# Minibinder mutations against an Enterococcus ASCH domain-containing protein

Target, an ASCH domain-containing protein from Enterococcus: MNRKKVKFGETSKEQDELAGLVEQGVKVATSSLKFFQDEGLSVPTSIGDKWAIENSLGELICLVEVTAVCYQTFSKIDETFAIAEGDGSFDRWYSIHSVYYSHLLNKYKQELTDQTILECVYFKKSEEQ

Starting binder: MSLAEALNYELRRLARDGDAEGAKRVADYVIENLDRFYPREVLAMIDALRDHGQYEVGRLLIDAVIRHDYFV

The predicted pose of the binder on its target:
């Protein structure tokens, strides 16, 4: 019973869509800001971490296991990663993440820049419960 | 009106009135129940607090959001 419960997306619509993409094997990655790890507010992801992916209603959609963790600057995110995150294109990934990451960072008097470091997490569907 | 809308309205009122203790009680409820709110809703509550000068309460809430580890 050690699985972290995870919802992707800011709204119910996004959460349902992104959970579906994980179940279909289309979404196999996510990102977060390293700044908050450095501030002691978030915990770094580890290879082998197991997550329970939920929809907006808290229903279990599928189980995943983290297979890779790497750190990359915001400016080096590309189309391949954007598709892996489930956003379909770099342009869509960028419009979503530039707004969201700027919003979070600004509350800590920080700005999103080309050099902002992201934790990039890859995962795969798991057969285990 | 949703619970998130009702709490946002109450936070704006308390913050405008300078009632930091009341604002903190509402924020504490939100923090204790973060899994019941969408990230966009909680970020809007934080904005409401900051817009009306309740920076300390707003900081408690944003720190809790970050610790909750929402993804987009």

Every structure and binding effect described here comes from computation, not experiment.

## Isoleucine 62 to serine, tyrosine 70 to isoleucine

Q: Binder Ile62 rests against target Lys107 and Tyr108; Tyr70 grazes target Tyr100. How do these mutations look for predicted binding?

A: Very poor; it deteriorates sharply, and no reliable pose emerges to explain why. The starting binder remains the parent, the best design so far.

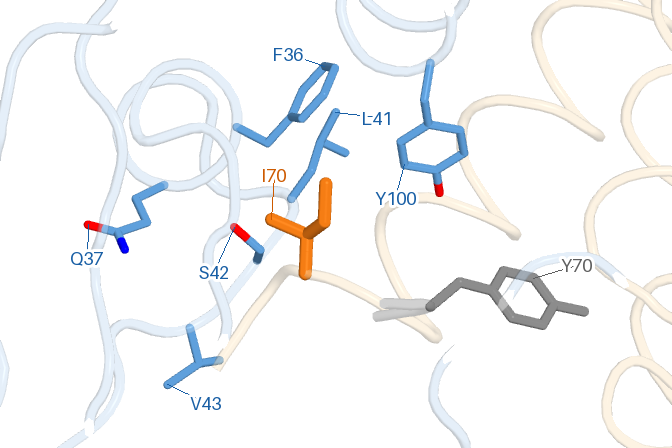
Tyrosine 70 to isoleucine, overlaid on the parent's pose (old side chain gray, new orange), with target residues including Phe36 and Tyr100 in blue. The close-ups each come from a single predicted structure, whose polar contacts are dashed; the text follows the consensus of the predictions, so the two can differ.

## Arginine 40 to tyrosine, arginine 59 to isoleucine

Q: Binder Arg40 salt-bridges target Glu10 and Glu14; Arg59 touches target Tyr108. Characterise the predicted outcome.

A: Greatly impaired binding, with no dependable pose to interpret. The parent stays.

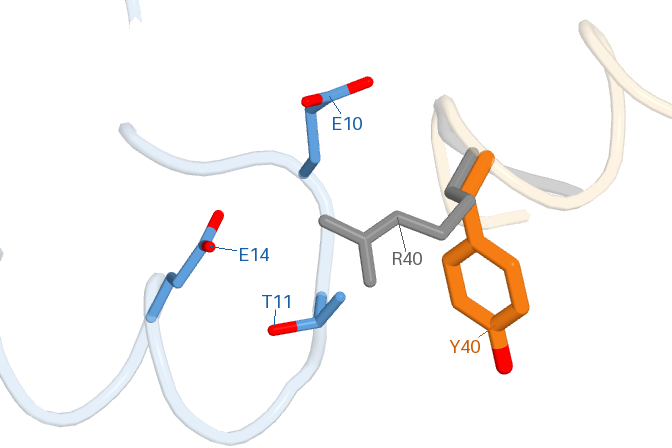
Arginine 40 to tyrosine, overlaid on the parent's pose near target Glu10 and Glu14.

## Tyrosine 38 to phenylalanine, proline 39 to glutamate

Q: Binder Tyr38 contacts target Thr11, Ser12 and Gln15; Pro39 meets target Glu10. What consequence is predicted?

A: Binding becomes much stronger, and both mutations carry forward. Phe38 adds contact with target Glu10, and Glu39 hydrogen-bonds to target Tyr100. Removing proline may also let the backbone settle more favorably.

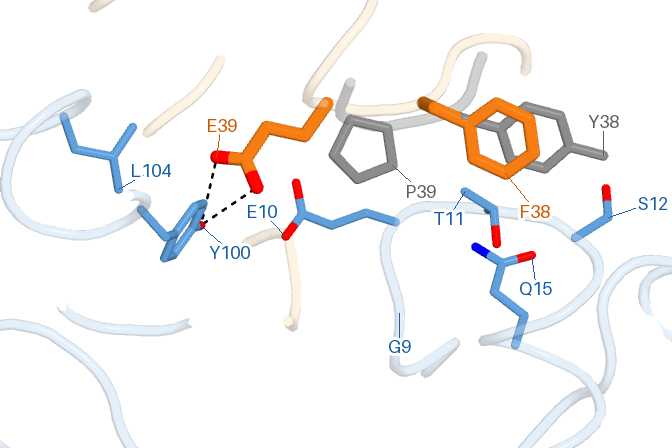
Tyrosine 38 to phenylalanine and proline 39 to glutamate, near target Glu10 and Tyr100.

## Glutamate 39 to aspartate, arginine 59 to leucine

Q: Binder Glu39 hydrogen-bonds to target Tyr100; Arg59 touches target Tyr108. How does modelled binding look?

A: Far worse, with no trustworthy pose; the parent stays. Both rounds replacing Arg59 suffer, hinting that it matters, though neither isolates it.

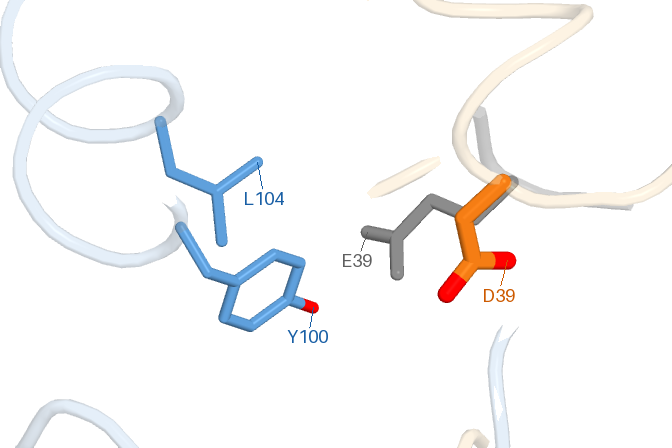
Glutamate 39 to aspartate, overlaid on the parent's pose near target Tyr100 and Leu104.

## Phenylalanine 71 to arginine, valine 72 to leucine

Q: Binder Phe71 lies against target Lys4, Val6, Phe8 and Trp51; Val72 touches target Tyr100. Characterise the computed outcome.

A: Improved binding; both mutations join the parent. Arg71 salt-bridges target Glu119 and hydrogen-bonds to target Thr45. Leu72 reaches target Gly9 and His97, its backbone hydrogen-bonding to target Lys27 and Thr30. Together these probably anchor the binder's tail.

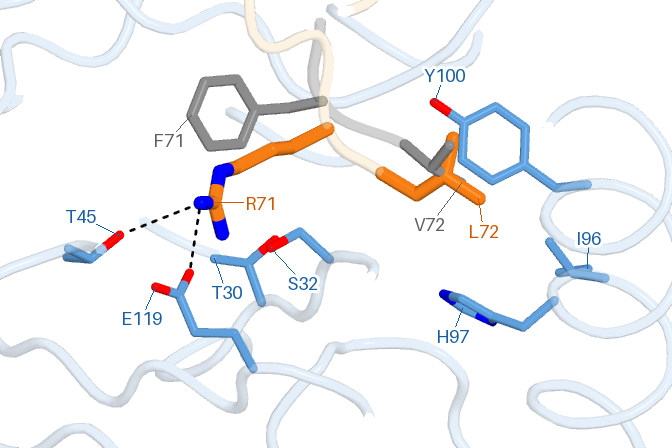
Phenylalanine 71 to arginine and valine 72 to leucine, near target His97 and Glu119.

## Tyrosine 70 to leucine, arginine 71 to histidine

Q: Binder Tyr70 skims target Tyr100; Arg71 engages target Thr45 and Glu119. What consequence is expected?

A: Binding becomes much weaker, so the parent stays. The pose is uncertain, but histidine may be too short to replace arginine.

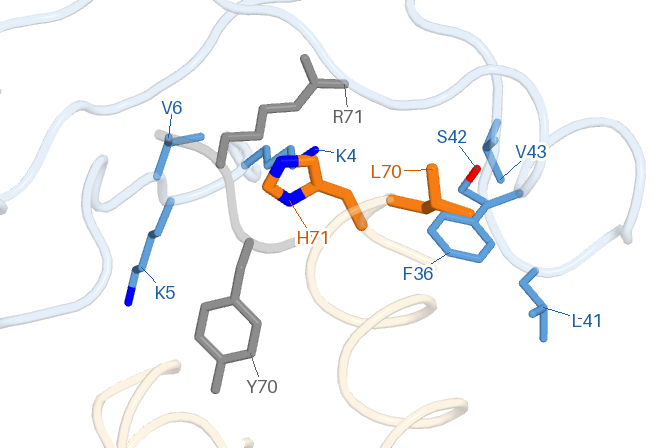
Tyrosine 70 to leucine and arginine 71 to histidine, overlaid on the parent's pose near target Lys4 and Phe36.

## Phenylalanine 38 to tyrosine, leucine 72 to lysine

Q: Binder Phe38 contacts target Thr11, Ser12, Gln15 and Ser56; Leu72 meets target Gly9, His97 and Tyr100. How does predicted binding look?

A: Very poor; neither mutation is kept. Tyr38 loses target Ser56. Lys72 salt-bridges target Glu10, but partly burying its charge beside target Ile96 and Tyr100 may cost more.

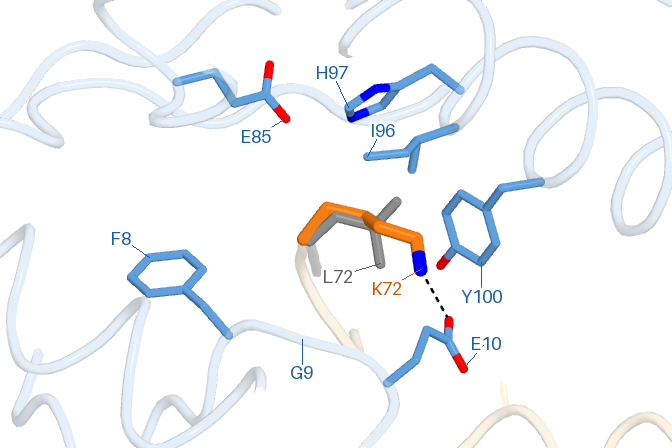
Leucine 72 to lysine, near target Glu10, Ile96 and Tyr100.

## Arginine 40 to alanine, arginine 50 to aspartate

Q: Binder Arg40 salt-bridges target Glu10 and Glu14; Arg50 lies against target Lys107. Characterise the predicted outcome.

A: Improved binding; both mutations carry forward. Asp50 salt-bridges target Lys107, plausibly turning repulsion into attraction. Ala40 gives up arginine's salt bridges but retains the backbone hydrogen bond to target Glu10.

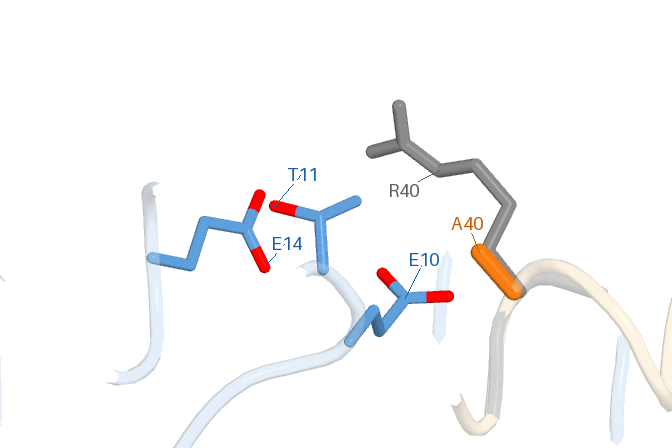
Arginine 40 to alanine, near target Glu10 and Glu14.

## Leucine 43 to serine, aspartate 63 to tyrosine

Q: Binder Leu43 contacts target His103 and Leu104; Asp63 hydrogen-bonds to target Tyr108. What consequence is predicted?

A: Binding becomes much weaker; the parent stays. Ser43 hydrogen-bonds to target His103, while Tyr63 only brushes target Leu41 and Tyr108. Neighboring contacts vanish too, suggesting a loosened hydrophobic patch.

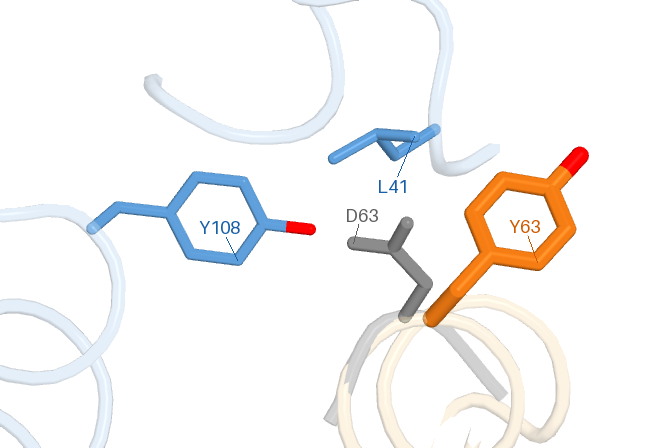
Aspartate 63 to tyrosine, near target Leu41 and Tyr108.

## Aspartate 50 to glutamate, valine 65 to tyrosine

Q: Binder Asp50 pairs with target Lys107; Val65 makes no lasting target contact. How does computed binding look?

A: Far worse; the parent stays. Glu50 keeps the salt bridge, and Tyr65 reaches target Tyr100 and Leu104. Binder Leu43 loses target His103, so the new ring may crowd the interface.

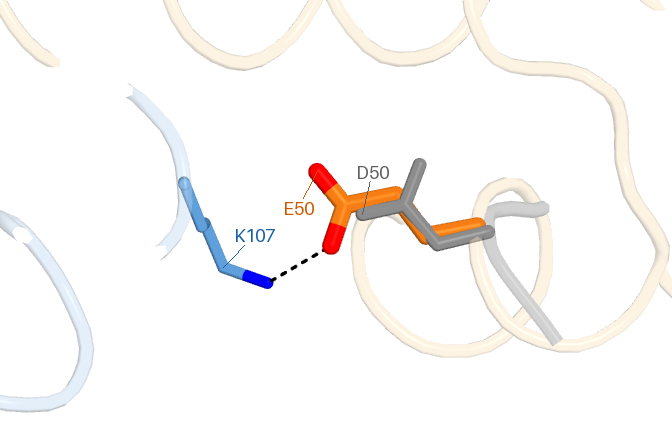
Aspartate 50 to glutamate, beside target Lys107.

## Isoleucine 46 to leucine, isoleucine 66 to phenylalanine

Q: Binder Ile46 touches target Lys107; Ile66, on the next helix, nestles among target Phe36, Leu41, Leu104 and Tyr108. Characterise the modelled outcome.

A: Greatly impaired binding; the parent stays. Both positions keep their partners, but binder Asp63 loses its backbone hydrogen bond to target Tyr108. Phenylalanine may be too bulky.

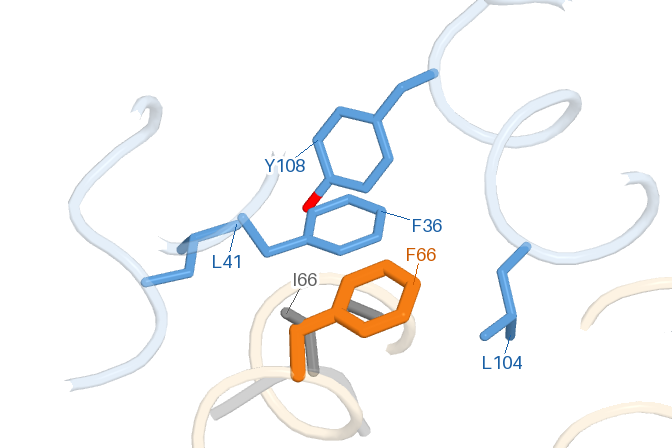
Isoleucine 66 to phenylalanine, among target Phe36, Leu41, Leu104 and Tyr108.

## Isoleucine 66 to methionine, arginine 71 to histidine

Q: Binder Ile66 occupies that hydrophobic patch; Arg71 engages target Thr45 and Glu119. What consequence is expected?

A: Binding becomes weaker; neither mutation is kept. Met66 preserves its contacts, whereas His71 loses both those partners and binder Leu72 releases target Lys27 and Thr30, suggesting a looser tail.

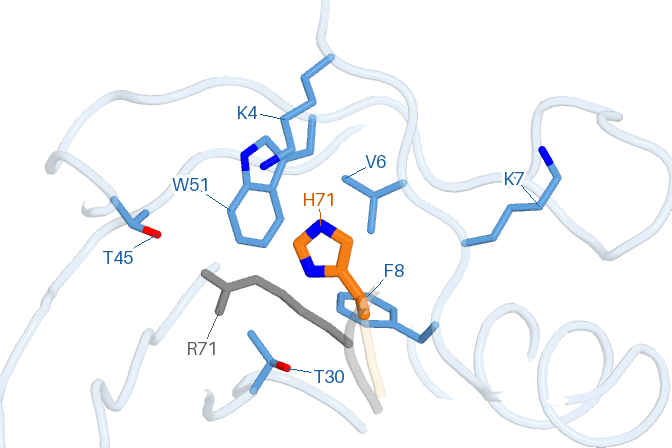
Arginine 71 to histidine, near target Phe8 and Thr45.

## Isoleucine 66 to threonine, aspartate 69 to asparagine

Q: Binder Ile66 fills the same patch; Asp69 salt-bridges target Lys4. How does predicted binding look?

A: Poor; it deteriorates, and the parent stays. Thr66 hydrogen-bonds to target Tyr108 but loses target Leu104, and neutral Asn69 forfeits the salt bridge. Either loss could matter.

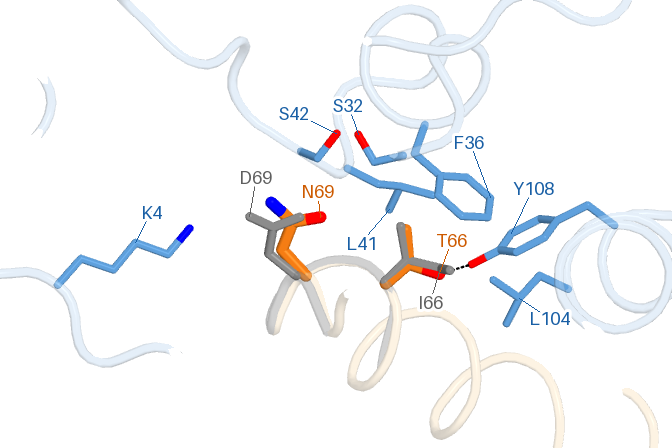
Isoleucine 66 to threonine and aspartate 69 to asparagine, near target Tyr108 and Lys4.

## Alanine 6 to arginine, glutamate 39 to alanine

Q: Binder Ala6 lacks persistent target contacts; Glu39 meets target Glu10 and Tyr100. Characterise the computed outcome.

A: Essentially unchanged binding; the parent stays. Arg6 remains unengaged. Ala39 touches target Tyr100 without glutamate's hydrogen bond, suggesting that bond is dispensable.

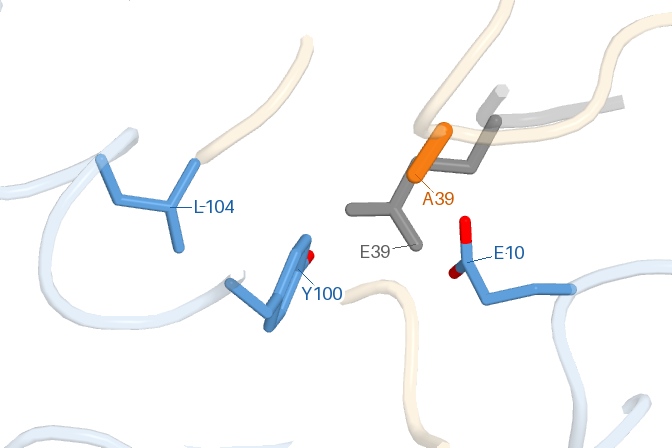
Glutamate 39 to alanine, near target Glu10 and Tyr100.

## Asparagine 8 to tyrosine, phenylalanine 38 to tyrosine

Q: Binder Asn8 has no regular target partner; Phe38 contacts target Thr11, Ser12, Gln15 and Ser56. What consequence is predicted for binding?

A: Virtually none; the parent stays. Tyr8 gains no partner, and Tyr38 loses only target Ser56. This tolerance points to binder Lys72 as the likelier cause of that earlier round's drop.

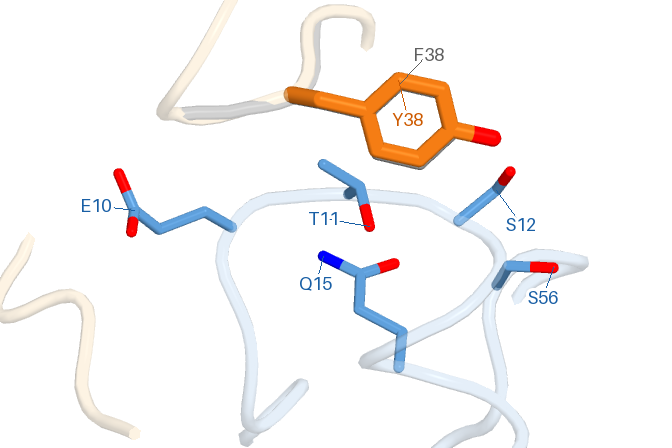
Phenylalanine 38 to tyrosine, near target Gln15 and Ser56.

## Glutamate 39 to alanine, isoleucine 46 to valine

Q: Binder Glu39 meets target Glu10 and Tyr100; Ile46 touches target Lys107. How does modelled binding look?

A: Unremarkable, about level with the parent, which stays. Ala39 still reaches target Tyr100 and Val46 target Lys107, so smaller side chains apparently suffice.

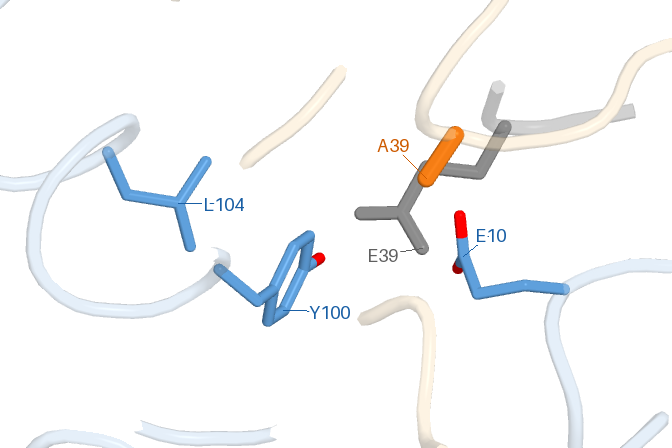
Glutamate 39 to alanine, near target Tyr100 and Leu104.

## Aspartate 47 to asparagine, arginine 71 to phenylalanine

Q: Binder Asp47 engages target His103 and Lys107; Arg71 holds target Thr45 and Glu119. Characterise the predicted outcome.

A: Impaired binding; the parent stays. Asn47 hydrogen-bonds to both its partners, and Phe71 rests against target Phe8 and Trp51. Each position loses a salt bridge, which may explain the decline.

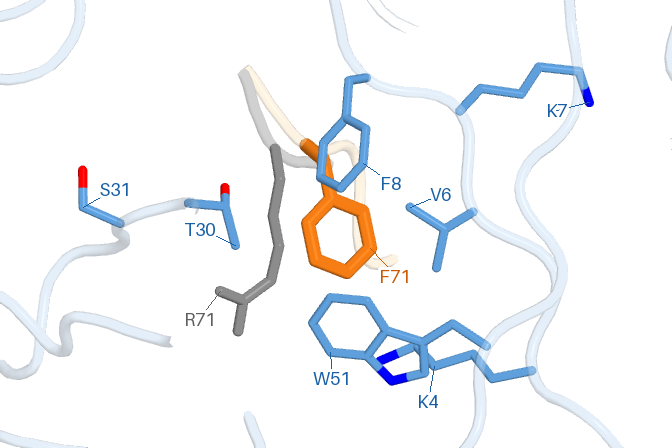
Arginine 71 to phenylalanine, near target Phe8 and Trp51.

## Arginine 67 to lysine, leucine 72 to phenylalanine

Q: Binder Arg67 touches target Leu41; Leu72 meets target Gly9, His97 and Tyr100. What consequence is expected for binding?

A: Little or none; the parent stays. Those contacts persist, and Phe72 adds target Glu10 and Ile96, suggesting room for a larger nonpolar group.

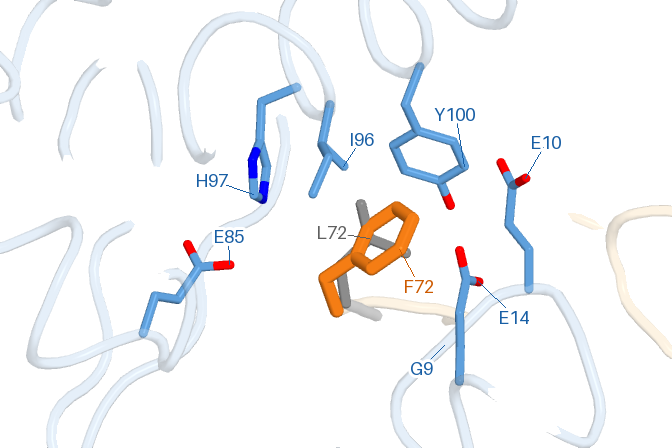
Leucine 72 to phenylalanine, near target Ile96, His97 and Tyr100.

## What this target wants

The best design, predicted to bind far better than the start, carries Phe38, Glu39, Ala40, Asp50, Arg71 and Leu72: MSLAEALNYELRRLARDGDAEGAKRVADYVIENLDRFFEAEVLAMIDALDDHGQYEVGRLLIDAVIRHDYRL

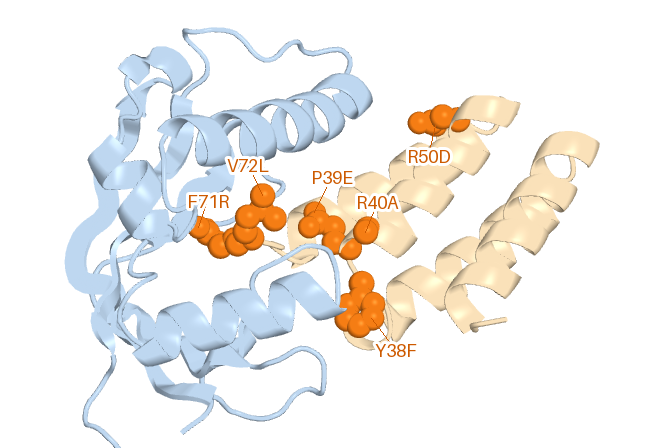
The final complex, target pale blue and binder pale orange, with mutated side chains as orange spheres.

Because mutations come in pairs, individual preferences are inferences. On the binder's helices, predictions favor aliphatic Leu43, Ile62 and Ile66 against the target surface around Leu104 and Tyr108, acidic Asp47 and Asp50 facing target Lys107, and Arg59 and Asp63 beside target Tyr108. In the tail, they favor Asp69 opposite target Lys4, Arg71 reaching target Glu119, and leucine or phenylalanine at position 72.

Binder position 38 accepts phenylalanine or tyrosine, and 39, 40 and 46 tolerate small side chains. The predictions discourage aromatic bulk at 63, 65 and 66, serine at 43 and 62, lysine at 72, and possibly proline at 39.